Target, an ester cyclase from Actinomycetes: MGDPGGPKHGIPAALEFYRQLCKDFRAEKEERTHTYYSEDAVTIENAMTGTVPNSFMGLPGNGRRISFRILHVFEFRDGRISRENVWLDGASIVAQLTAPAQAG

Starting binder, a nanobody (VHH): QVQLVESGGGLAKPGGSLRLSCVATGTFSAMILAGWYRQAPGKDRELVAEIITDTPPFYADSVKGRFTISRDDAKNAVYLQMSDLKSEDTAVYYCNILFQVRVGGRRRRRKYWGQGTRVTVSS

Modelled complex:
């Protein structure tokens, strides 16, 4: 059931995304690489490096170290966040997490 | 027109604390994205901390666990609480805020910088 006051609480879904990301991915380095401004949105790009102890995006990590870009797009209406979207560099993440492992 | 005024800088000893304030004055609808940057002598300006309304703040790795950014939209202010200061934190600190403003009756985004406040950490 949605919040009848709209998106002014900002971001229950975004907060859950951040919580899950922190659970799945142990960040070692986080760099703000770009911030882009448009009339109704702000786009923020970070470069992330860290390990995946268990799983990430449904893929086993087995403690592998990966690097990827994450984009956050914040849309605004009347000065408040109306939508937040997160985009990950999925092809790079999949390639790093599915690379051949050493056989037993 | 919007003006940003930073304050709270000064001299500190290693391990000390300072609280920087940035107060916005002028005509605007909202503060969208607010941040603190710093520039040490002879170095490029770097992002220290940044906050968007209801999201977790971003911090540079060099200040994580020691600095806290916050905002008070009712007072049109952005703060940087600096703890466990180190000589490497010596710099001029600037606030930078992206505002929603009206220009000719239209909603526009404008980014403003303050004039800076100097922080010196020395033993």
């Amino acid at each position: 059931m949605g919040d009848p006051g709209g998106p002014k609480h900002g971001i229950p879904a975004a907060l859950e995304f951040y919580r899950q990301l922190c659970k799945d991915f142990r960040a070692e380095k986080e760099e703000r690489t770009h911030t882009y401004y448009s009339e109704d949105a702000v786009t923020i790009e970070n470069a992330m490096t860290g390990t995946v102890p268990n799983s990430f995006m449904g893929l086993p990590g087995n403690g592998r170290r990966i690097s990827f870009r994450i984009l956050h797009v914040f849309e605004f209406r009347d000065g408040r966040i109306s939508r937040e979207n997160v985009w990950l560099d999925g092809a790079s993440i999949v390639a790093q997490l599915t690379a051949p492992a050493q056989a037993g | 027109q919007v003006q940003l005024v930073e304050s709270g800088g000064g001299l500190a000893k290693p391990g000390g604390s300072l609280r920087l304030s940035c107060v916005a004055t002028g005509t605007f609808s909202a503060m969208i994205l607010a941040g603190w940057y710093r520039q040490a002598p002879g170095k490029d300006r770097e992002l220290v901390a940044e906050i968007i309304t209801d999201t977790p703040p971003f911090y540079a790795d060099s200040v994580k666990g020691r600095f806290t950014i916050s905002r008070d939209d009712a007072k049109n202010a952005v703060y940087l609480q600096m703890s466990d200061l180190k000589s490497e934190d010596t710099a001029v600190y600037y606030c930078n805020i992206l505002f929603q403003v009206r220009v000719g009756g239209r909603r526009r985004r404008r980014k403003y910088w303050g004039q800076g406040t100097r922080v010196t950490v020395s033993s």

The site is built mostly from strands and their connecting loops. The nanobody's CDR2 covers a hydrophobic patch formed by target Ile44, Phe74, Phe76 and Ile81, and also reaches the charged target residues Glu30 and Arg32. CDR3 lies against target Tyr37 and an acidic loop carrying Glu39 and Asp40. Residues are numbered sequentially along each chain, not by an antibody scheme.

All structures and binding outcomes here come from computation rather than measurement. Each candidate is made from, and compared with, the baseline, meaning the best design so far.

## Candidate 1: R107Q

Binder Arg107, in CDR3, only grazes target Glu39 and Asp78. Replacing it with glutamine is predicted to leave the stability of the complex about the same, so the starting design remains the baseline. The candidate cannot be placed reliably on the target, which leaves the contacts of the neutral amide unknown.

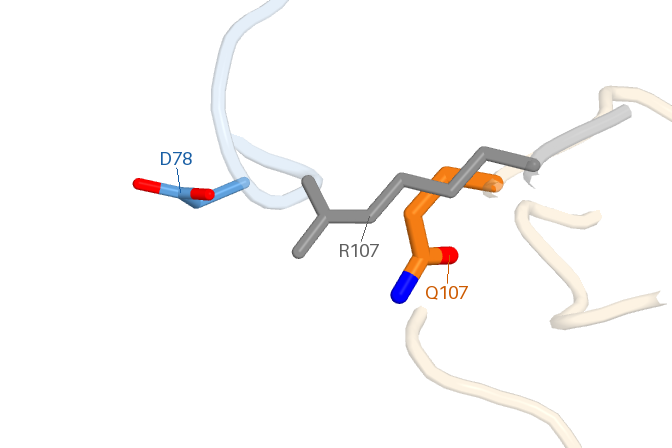
R107Q near target Asp78, with the old side chain in gray, the new one in orange and the target in blue. Throughout, dashed lines are the polar contacts of just the one model drawn; the description keeps to bonds found in a majority of the models.

## Candidate 2: E50R

This mutation reverses the charge of CDR2 Glu50, which forms a salt bridge with target Arg32. It is predicted to destabilize the complex and is dropped. No dependable pose emerges, but the likely cost is an attractive pairing exchanged for repulsion between arginines.

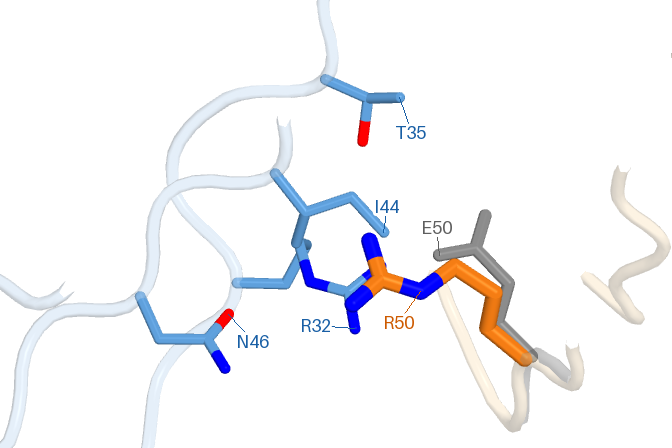
E50R overlaid on the baseline pose, with target Arg32, Thr35, Ile44 and Asn46.

## Candidate 3: E50P+F58A+R107F

In CDR2, Glu50 pairs with target Arg32 and Phe58 rests against target Glu30 and Arg32, while CDR3 Arg107 brushes target Glu39 and Asp78. Together the mutations are predicted to destabilize the complex, and none is kept. The binding geometry is uncertain. Removing both the acid and the aromatic ring beside Arg32 is a plausible cause, though the individual effects cannot be separated.

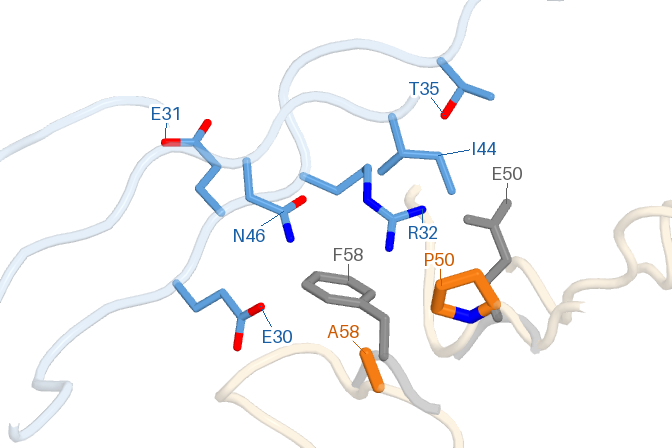
E50P and F58A overlaid on the baseline pose, with target residues including Glu30, Glu31 and Arg32.

## Candidate 4: E50K

Lysine now replaces binder Glu50, the partner of target Arg32. The prediction is a destabilized complex, so glutamate stays. This candidate also lacks a trustworthy pose. Lysine and arginine differ in shape but share a positive charge, which suggests that charge is the problem in both cases.

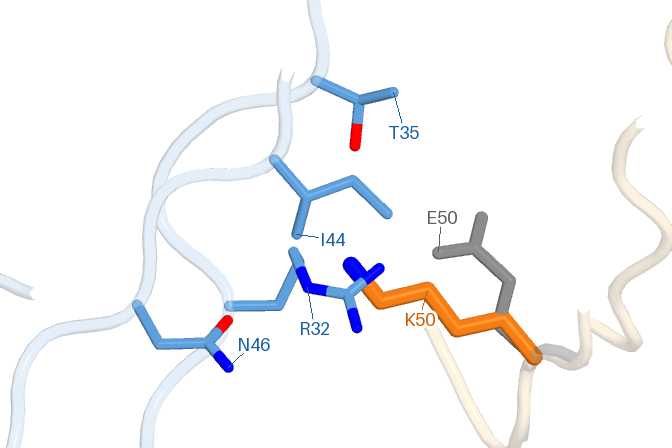
E50K superimposed on the baseline pose, beside target Arg32, Thr35, Ile44 and Asn46.

## Candidate 5: P56R

Pro56 in CDR2 sits against target Leu15 and the helix residue Tyr18. Arginine here is predicted to stabilize the complex, and P56R enters the baseline. The new side chain has no consistent partner on the target, so contacts do not explain the gain. One possibility is that removing proline's backbone constraint lets CDR2 settle more comfortably.

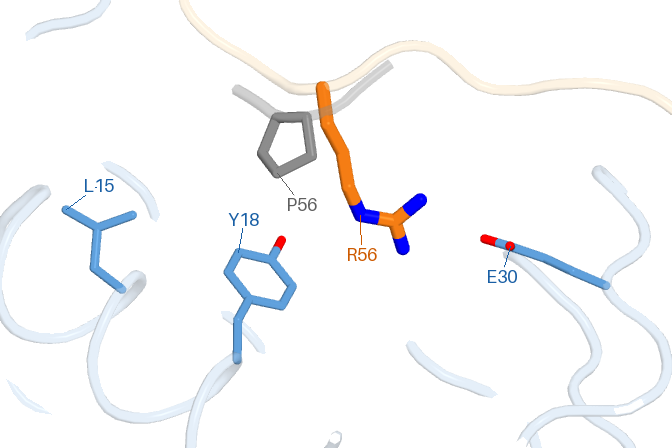
P56R with target Leu15, Tyr18 and Glu30.

## Candidate 6: I52W

In the baseline, CDR2 Ile52 contacts target Val42, Phe74 and Phe76. Enlarging it to tryptophan is predicted to destabilize the complex, and isoleucine is retained.

The indole keeps those neighbors and adds target Ile44 and Ile81. Elsewhere, binder Gln100 gains a hydrogen bond to the backbone of target Gly79, and binder Arg109 trades packing against target Glu39 for a salt bridge with Asp40. The wider contact does not account for the result; the bulky ring may fit the patch awkwardly.

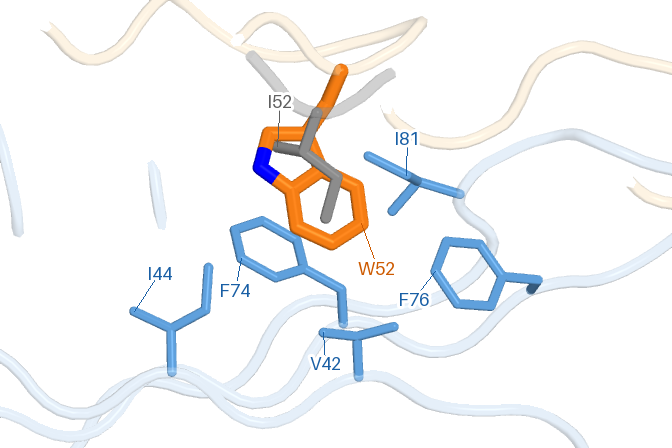
I52W among target Val42, Ile44, Phe74, Phe76 and Ile81.

## Candidate 7: E50D

This mutation shortens binder Glu50 by one methylene while keeping the charge that pairs with target Arg32. It is predicted to stabilize the complex and joins P56R in the baseline. Asp50 preserves the salt bridge, and binder Phe58 gains contact with target Asn46. The shorter acid may hold the same partner with less flexibility to give up, or at a better spacing.

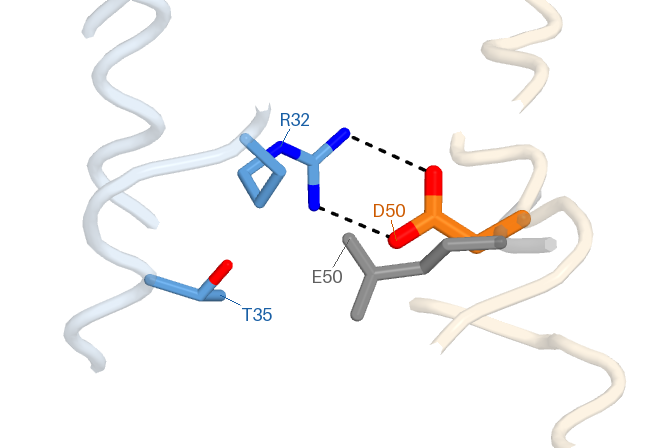
E50D beside target Arg32 and Thr35.

## Candidate 8: T53I+L98I+R107Q

CDR2 Thr53 touches target Ile81, CDR3 Leu98 lies against target Tyr37, and binder Arg107 now forms a salt bridge with target Asp40. The combination is predicted to destabilize the complex and is set aside.

Ile53 shifts to target Phe76, Ile98 stays on Tyr37, and Gln107 only skims target Glu39. Binder Asp54 gains a salt bridge with target Arg80. Losing the Asp40 pairing or moving the side-chain branch at position 98 could outweigh that gain, but neither is tested alone here.

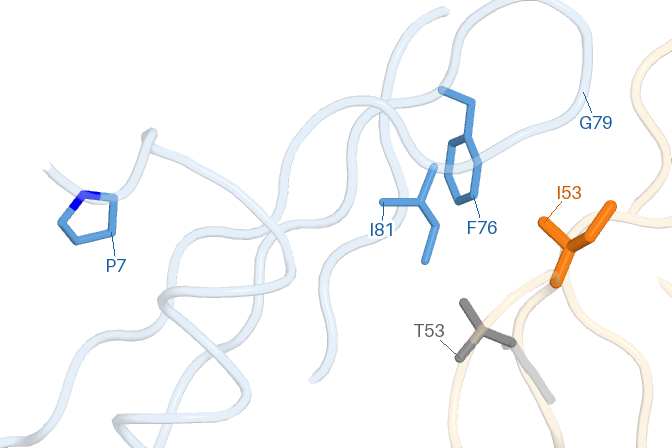
T53I with target Pro7, Phe76, Gly79 and Ile81.

## Candidate 9: T53I+T55R+R109L

Binder Thr53 contacts target Ile81, while its CDR2 neighbor Thr55 has no regular partner. CDR3 Arg109 lies against target Tyr37 and Glu39 and hydrogen-bonds to the backbone of Ser38 and Glu39. Predicted stability is essentially unchanged by the three mutations, so the baseline holds.

Ile53 meets target Phe76, and Arg55 reaches target Phe74 and Ile81 while pairing with Glu84. Leu109 contacts target Tyr37 and Glu39 through Ala41, with a backbone-to-backbone hydrogen bond to Glu39. Target Glu30 gains a salt bridge with binder Arg56 but loses its bonds to binder Asp61 and Lys64. Gains and losses may simply cancel.

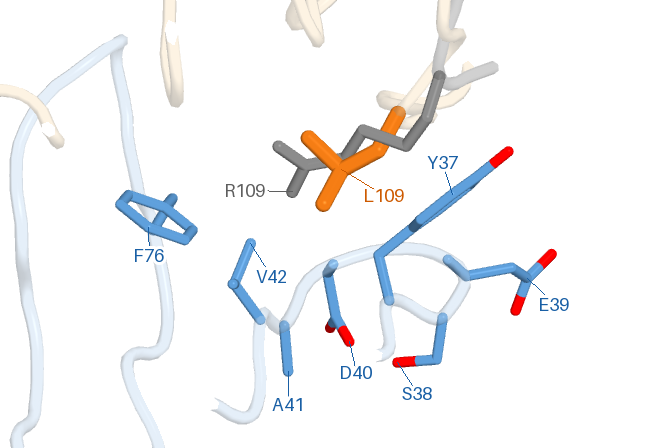
R109L with target Tyr37 through Val42 and Phe76.

## Candidate 10: T55R+R107Q+R109L

Binder Thr55 is free of lasting contacts, Arg107 pairs with target Asp40, and Arg109 engages target Tyr37 through Glu39. This set is predicted to stabilize the complex, and all three mutations join E50D+P56R in the baseline.

Arg55 lies against target Ile81 and forms a salt bridge with Glu84. Gln107 hydrogen-bonds to target Asp78, including its backbone, which binder Gln100 now also reaches. Leu109 bonds backbone to backbone with target Glu39 and nestles against Glu39, Asp40, Ala41 and Phe76. CDR3 thus appears to fit both target loops at once. Since T55R+R109L brings no net gain in candidate 9, the benefit probably depends on adding Gln107 or keeping Thr53.

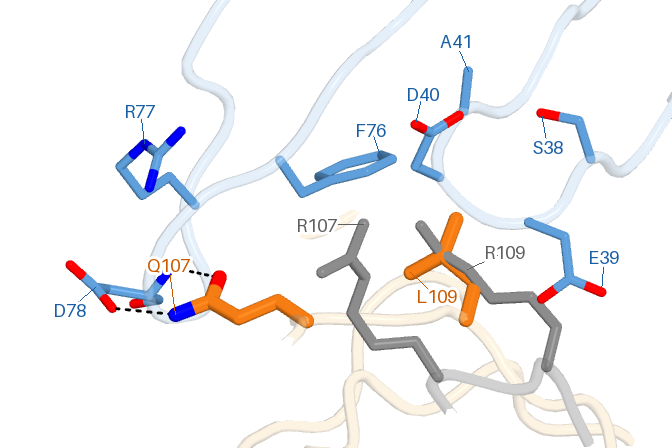
R107Q and R109L with target Ser38 through Ala41 and Phe76 through Asp78.

## Candidate 11: D50E+Q107R+L109R

Three binder positions revert to their starting residues: Asp50, paired with target Arg32; Gln107, bonded to target Asp78; and Leu109, set against the target's Glu39 loop and Phe76. The reversal is predicted to destabilize the complex greatly and is rejected.

Glu50 still pairs with Arg32, Arg107 returns to target Asp40, and Arg109 contacts target Tyr37 through Asp40. Binder Gln100 loses its hydrogen bonds to the backbone of target Asp78 and Gly79, and binder Arg110 loses its salt bridge with Glu39. Extra positive charge near an acidic loop seems a poor substitute for the baseline's CDR3 fit, although D50E may share the blame.

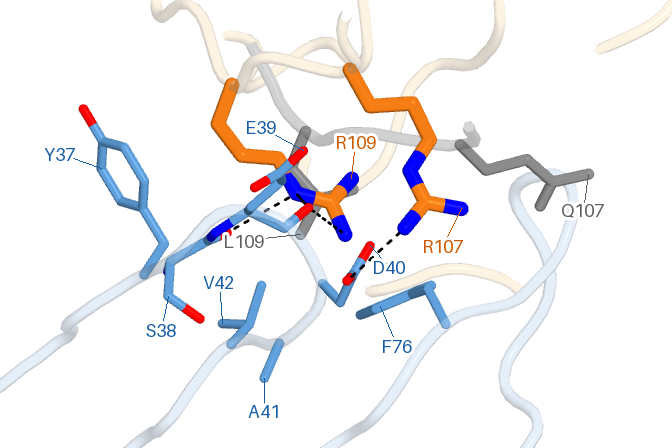
Q107R and L109R with target Tyr37 through Val42 and Phe76.

## Candidate 12: V101I

Val101 in CDR3 makes no sustained contact with the target. Isoleucine is predicted neither to stabilize nor to destabilize the complex appreciably, and is not adopted. It also finds no steady partner, so the added carbon presumably has little to act on.

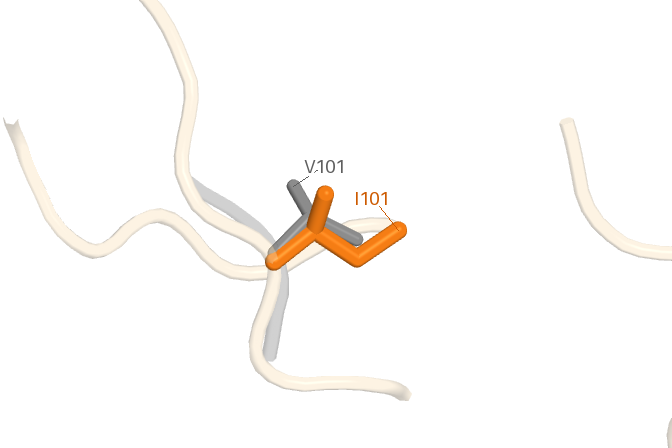
V101I, with no target residue close enough to be drawn.

## Candidate 13: T53I

Binder Thr53, which now rests on target Phe76, is mutated alone. The complex is predicted to be about as stable as before, and threonine stays. Ile53 keeps the Phe76 contact, while binder Ala30 takes over from Ile32 against target Gly79. Either branched side chain seems adequate here. This candidate differs from candidate 9 only by R107Q, which indirectly suggests that Gln107 helps when Arg55 and Leu109 are present.

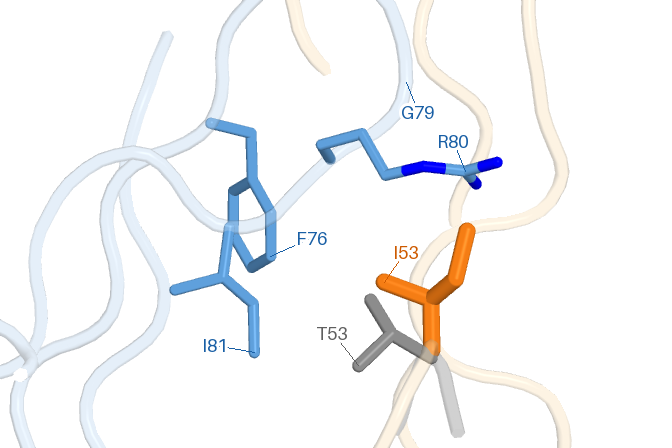
T53I beside target Phe76, Gly79, Arg80 and Ile81.

## Candidate 14: L98M

Binder Leu98 presses against target Tyr37. The longer, unbranched methionine is predicted to destabilize the complex and is not carried forward. Met98 retains Tyr37 and adds target Val42, but binder Gln100 and Gln107 both lose hydrogen bonding to target Asp78. Leucine's shape may help position the rest of CDR3, an idea also compatible with candidate 8, which carries isoleucine here.

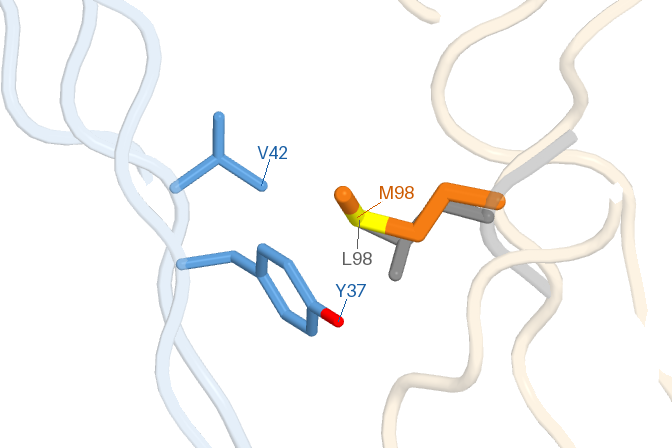
L98M with target Tyr37 and Val42.

## Candidate 15: R110K

CDR3 Arg110 forms a salt bridge with target Glu39. With lysine in its place, predicted stability hardly moves, and the baseline is unchanged. Lys110 has no persistent target contact, which suggests that this salt bridge contributes little, perhaps because water competes for the charged groups.

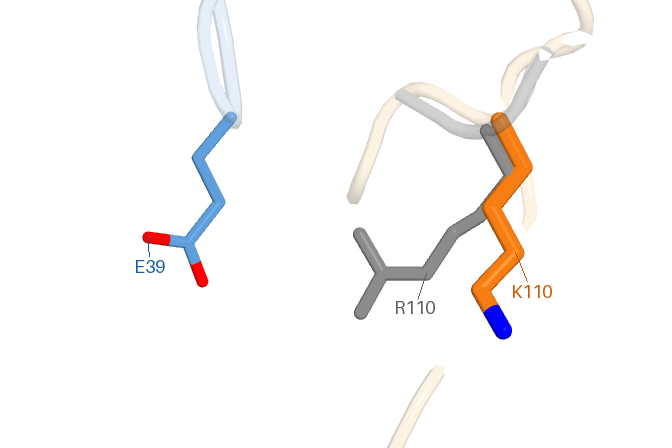
R110K near target Glu39.

## Candidate 16: D50R+L109M+R110I

Binder Asp50 and Arg110 pair with target Arg32 and Glu39, respectively, while binder Leu109 touches target Glu39 through Ala41 and Phe76. Mutating all three is predicted to destabilize the complex severely, and the candidate is discarded. Its pose is too uncertain to assign contacts. Arginine facing Arg32 is a likely contributor, given candidate 2, but the CDR3 mutations may add to the cost.

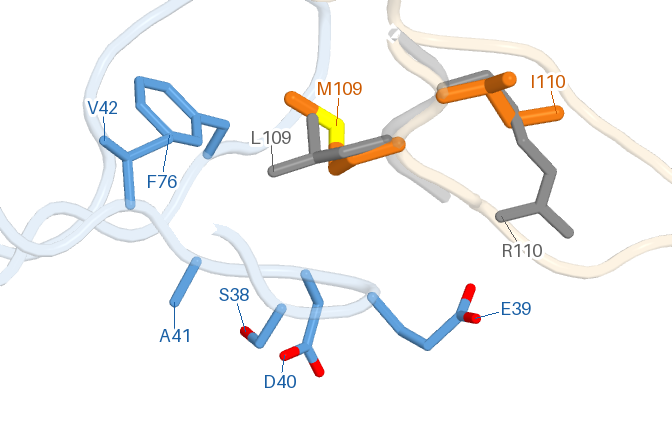
L109M and R110I overlaid on the baseline pose, with target Ser38 through Val42 and Phe76.

## Candidate 17: L109Y

Tyrosine replaces binder Leu109, which contacts target Glu39, Asp40, Ala41 and Phe76 and shares a backbone hydrogen bond with Glu39. This single mutation is predicted to destabilize the complex greatly, so leucine remains.

Tyr109 still touches Glu39 and Asp40 but loses Ala41, Phe76 and the backbone bond. Binder Gln100 and Gln107 let go of the target's Asp78 backbone, and binder Arg110 no longer pairs with Glu39. The rigid ring probably cannot sit where leucine does, and so unsettles the neighboring CDR3 residues.

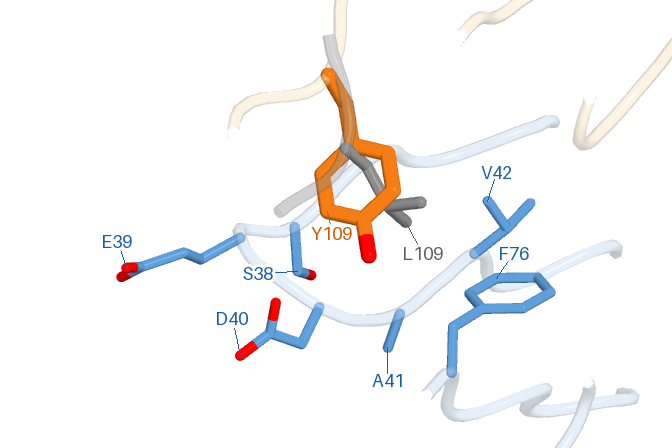
L109Y with target Ser38 through Val42 and Phe76.

## The resulting design

The best design is candidate 10, which carries E50D+T55R+P56R+R107Q+R109L. It is predicted to form a far more stable complex than the starting nanobody, and its interface is modelled with confidence.

Final sequence: QVQLVESGGGLAKPGGSLRLSCVATGTFSAMILAGWYRQAPGKDRELVADIITDRRPFYADSVKGRFTISRDDAKNAVYLQMSDLKSEDTAVYYCNILFQVRVGGRQRLRKYWGQGTRVTVSS

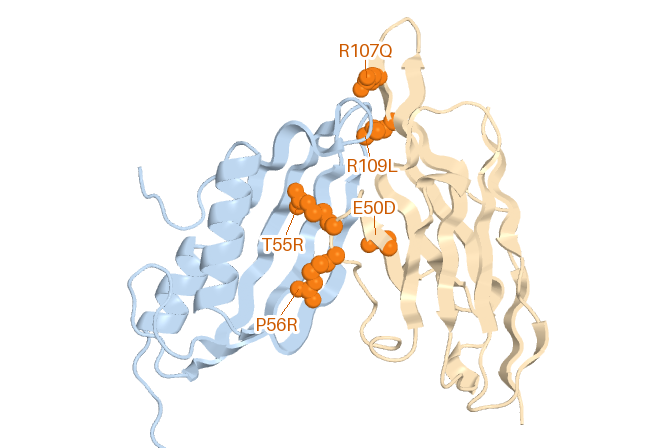
The final complex, with the target in pale blue, the binder in pale orange and side chains that differ from the start as orange spheres.

## What this target wants from a binder

In CDR2, the predictions favor an acid at position 50 facing target Arg32, with aspartate ahead of glutamate and binder Leu47 and Phe58 packed alongside. Over target Phe74 and Phe76, position 52 prefers isoleucine to tryptophan, while position 53 accepts threonine or isoleucine. Binder Arg55 reaches target Glu84, though its contribution is never isolated. Arginine is favored over proline at 56 without a clear structural reason.

In CDR3, the predictions favor leucine at 98 against target Tyr37, and leucine at 109 against target Ala41 and Phe76, with its backbone bonded to Glu39. In that setting, the neutral amides of binder Gln100 and Gln107 suit the target's Asp78 loop. Positions 101 and 110 tolerate the conservative mutations tried.

The changes to avoid are a positive charge at 50, large aromatics at 52 or 109, and CDR3 mutations that cost hydrogen bonds to target Asp78. Touching more of this surface does not by itself improve predicted binding, so each side chain is best judged by how the whole loop sits around it.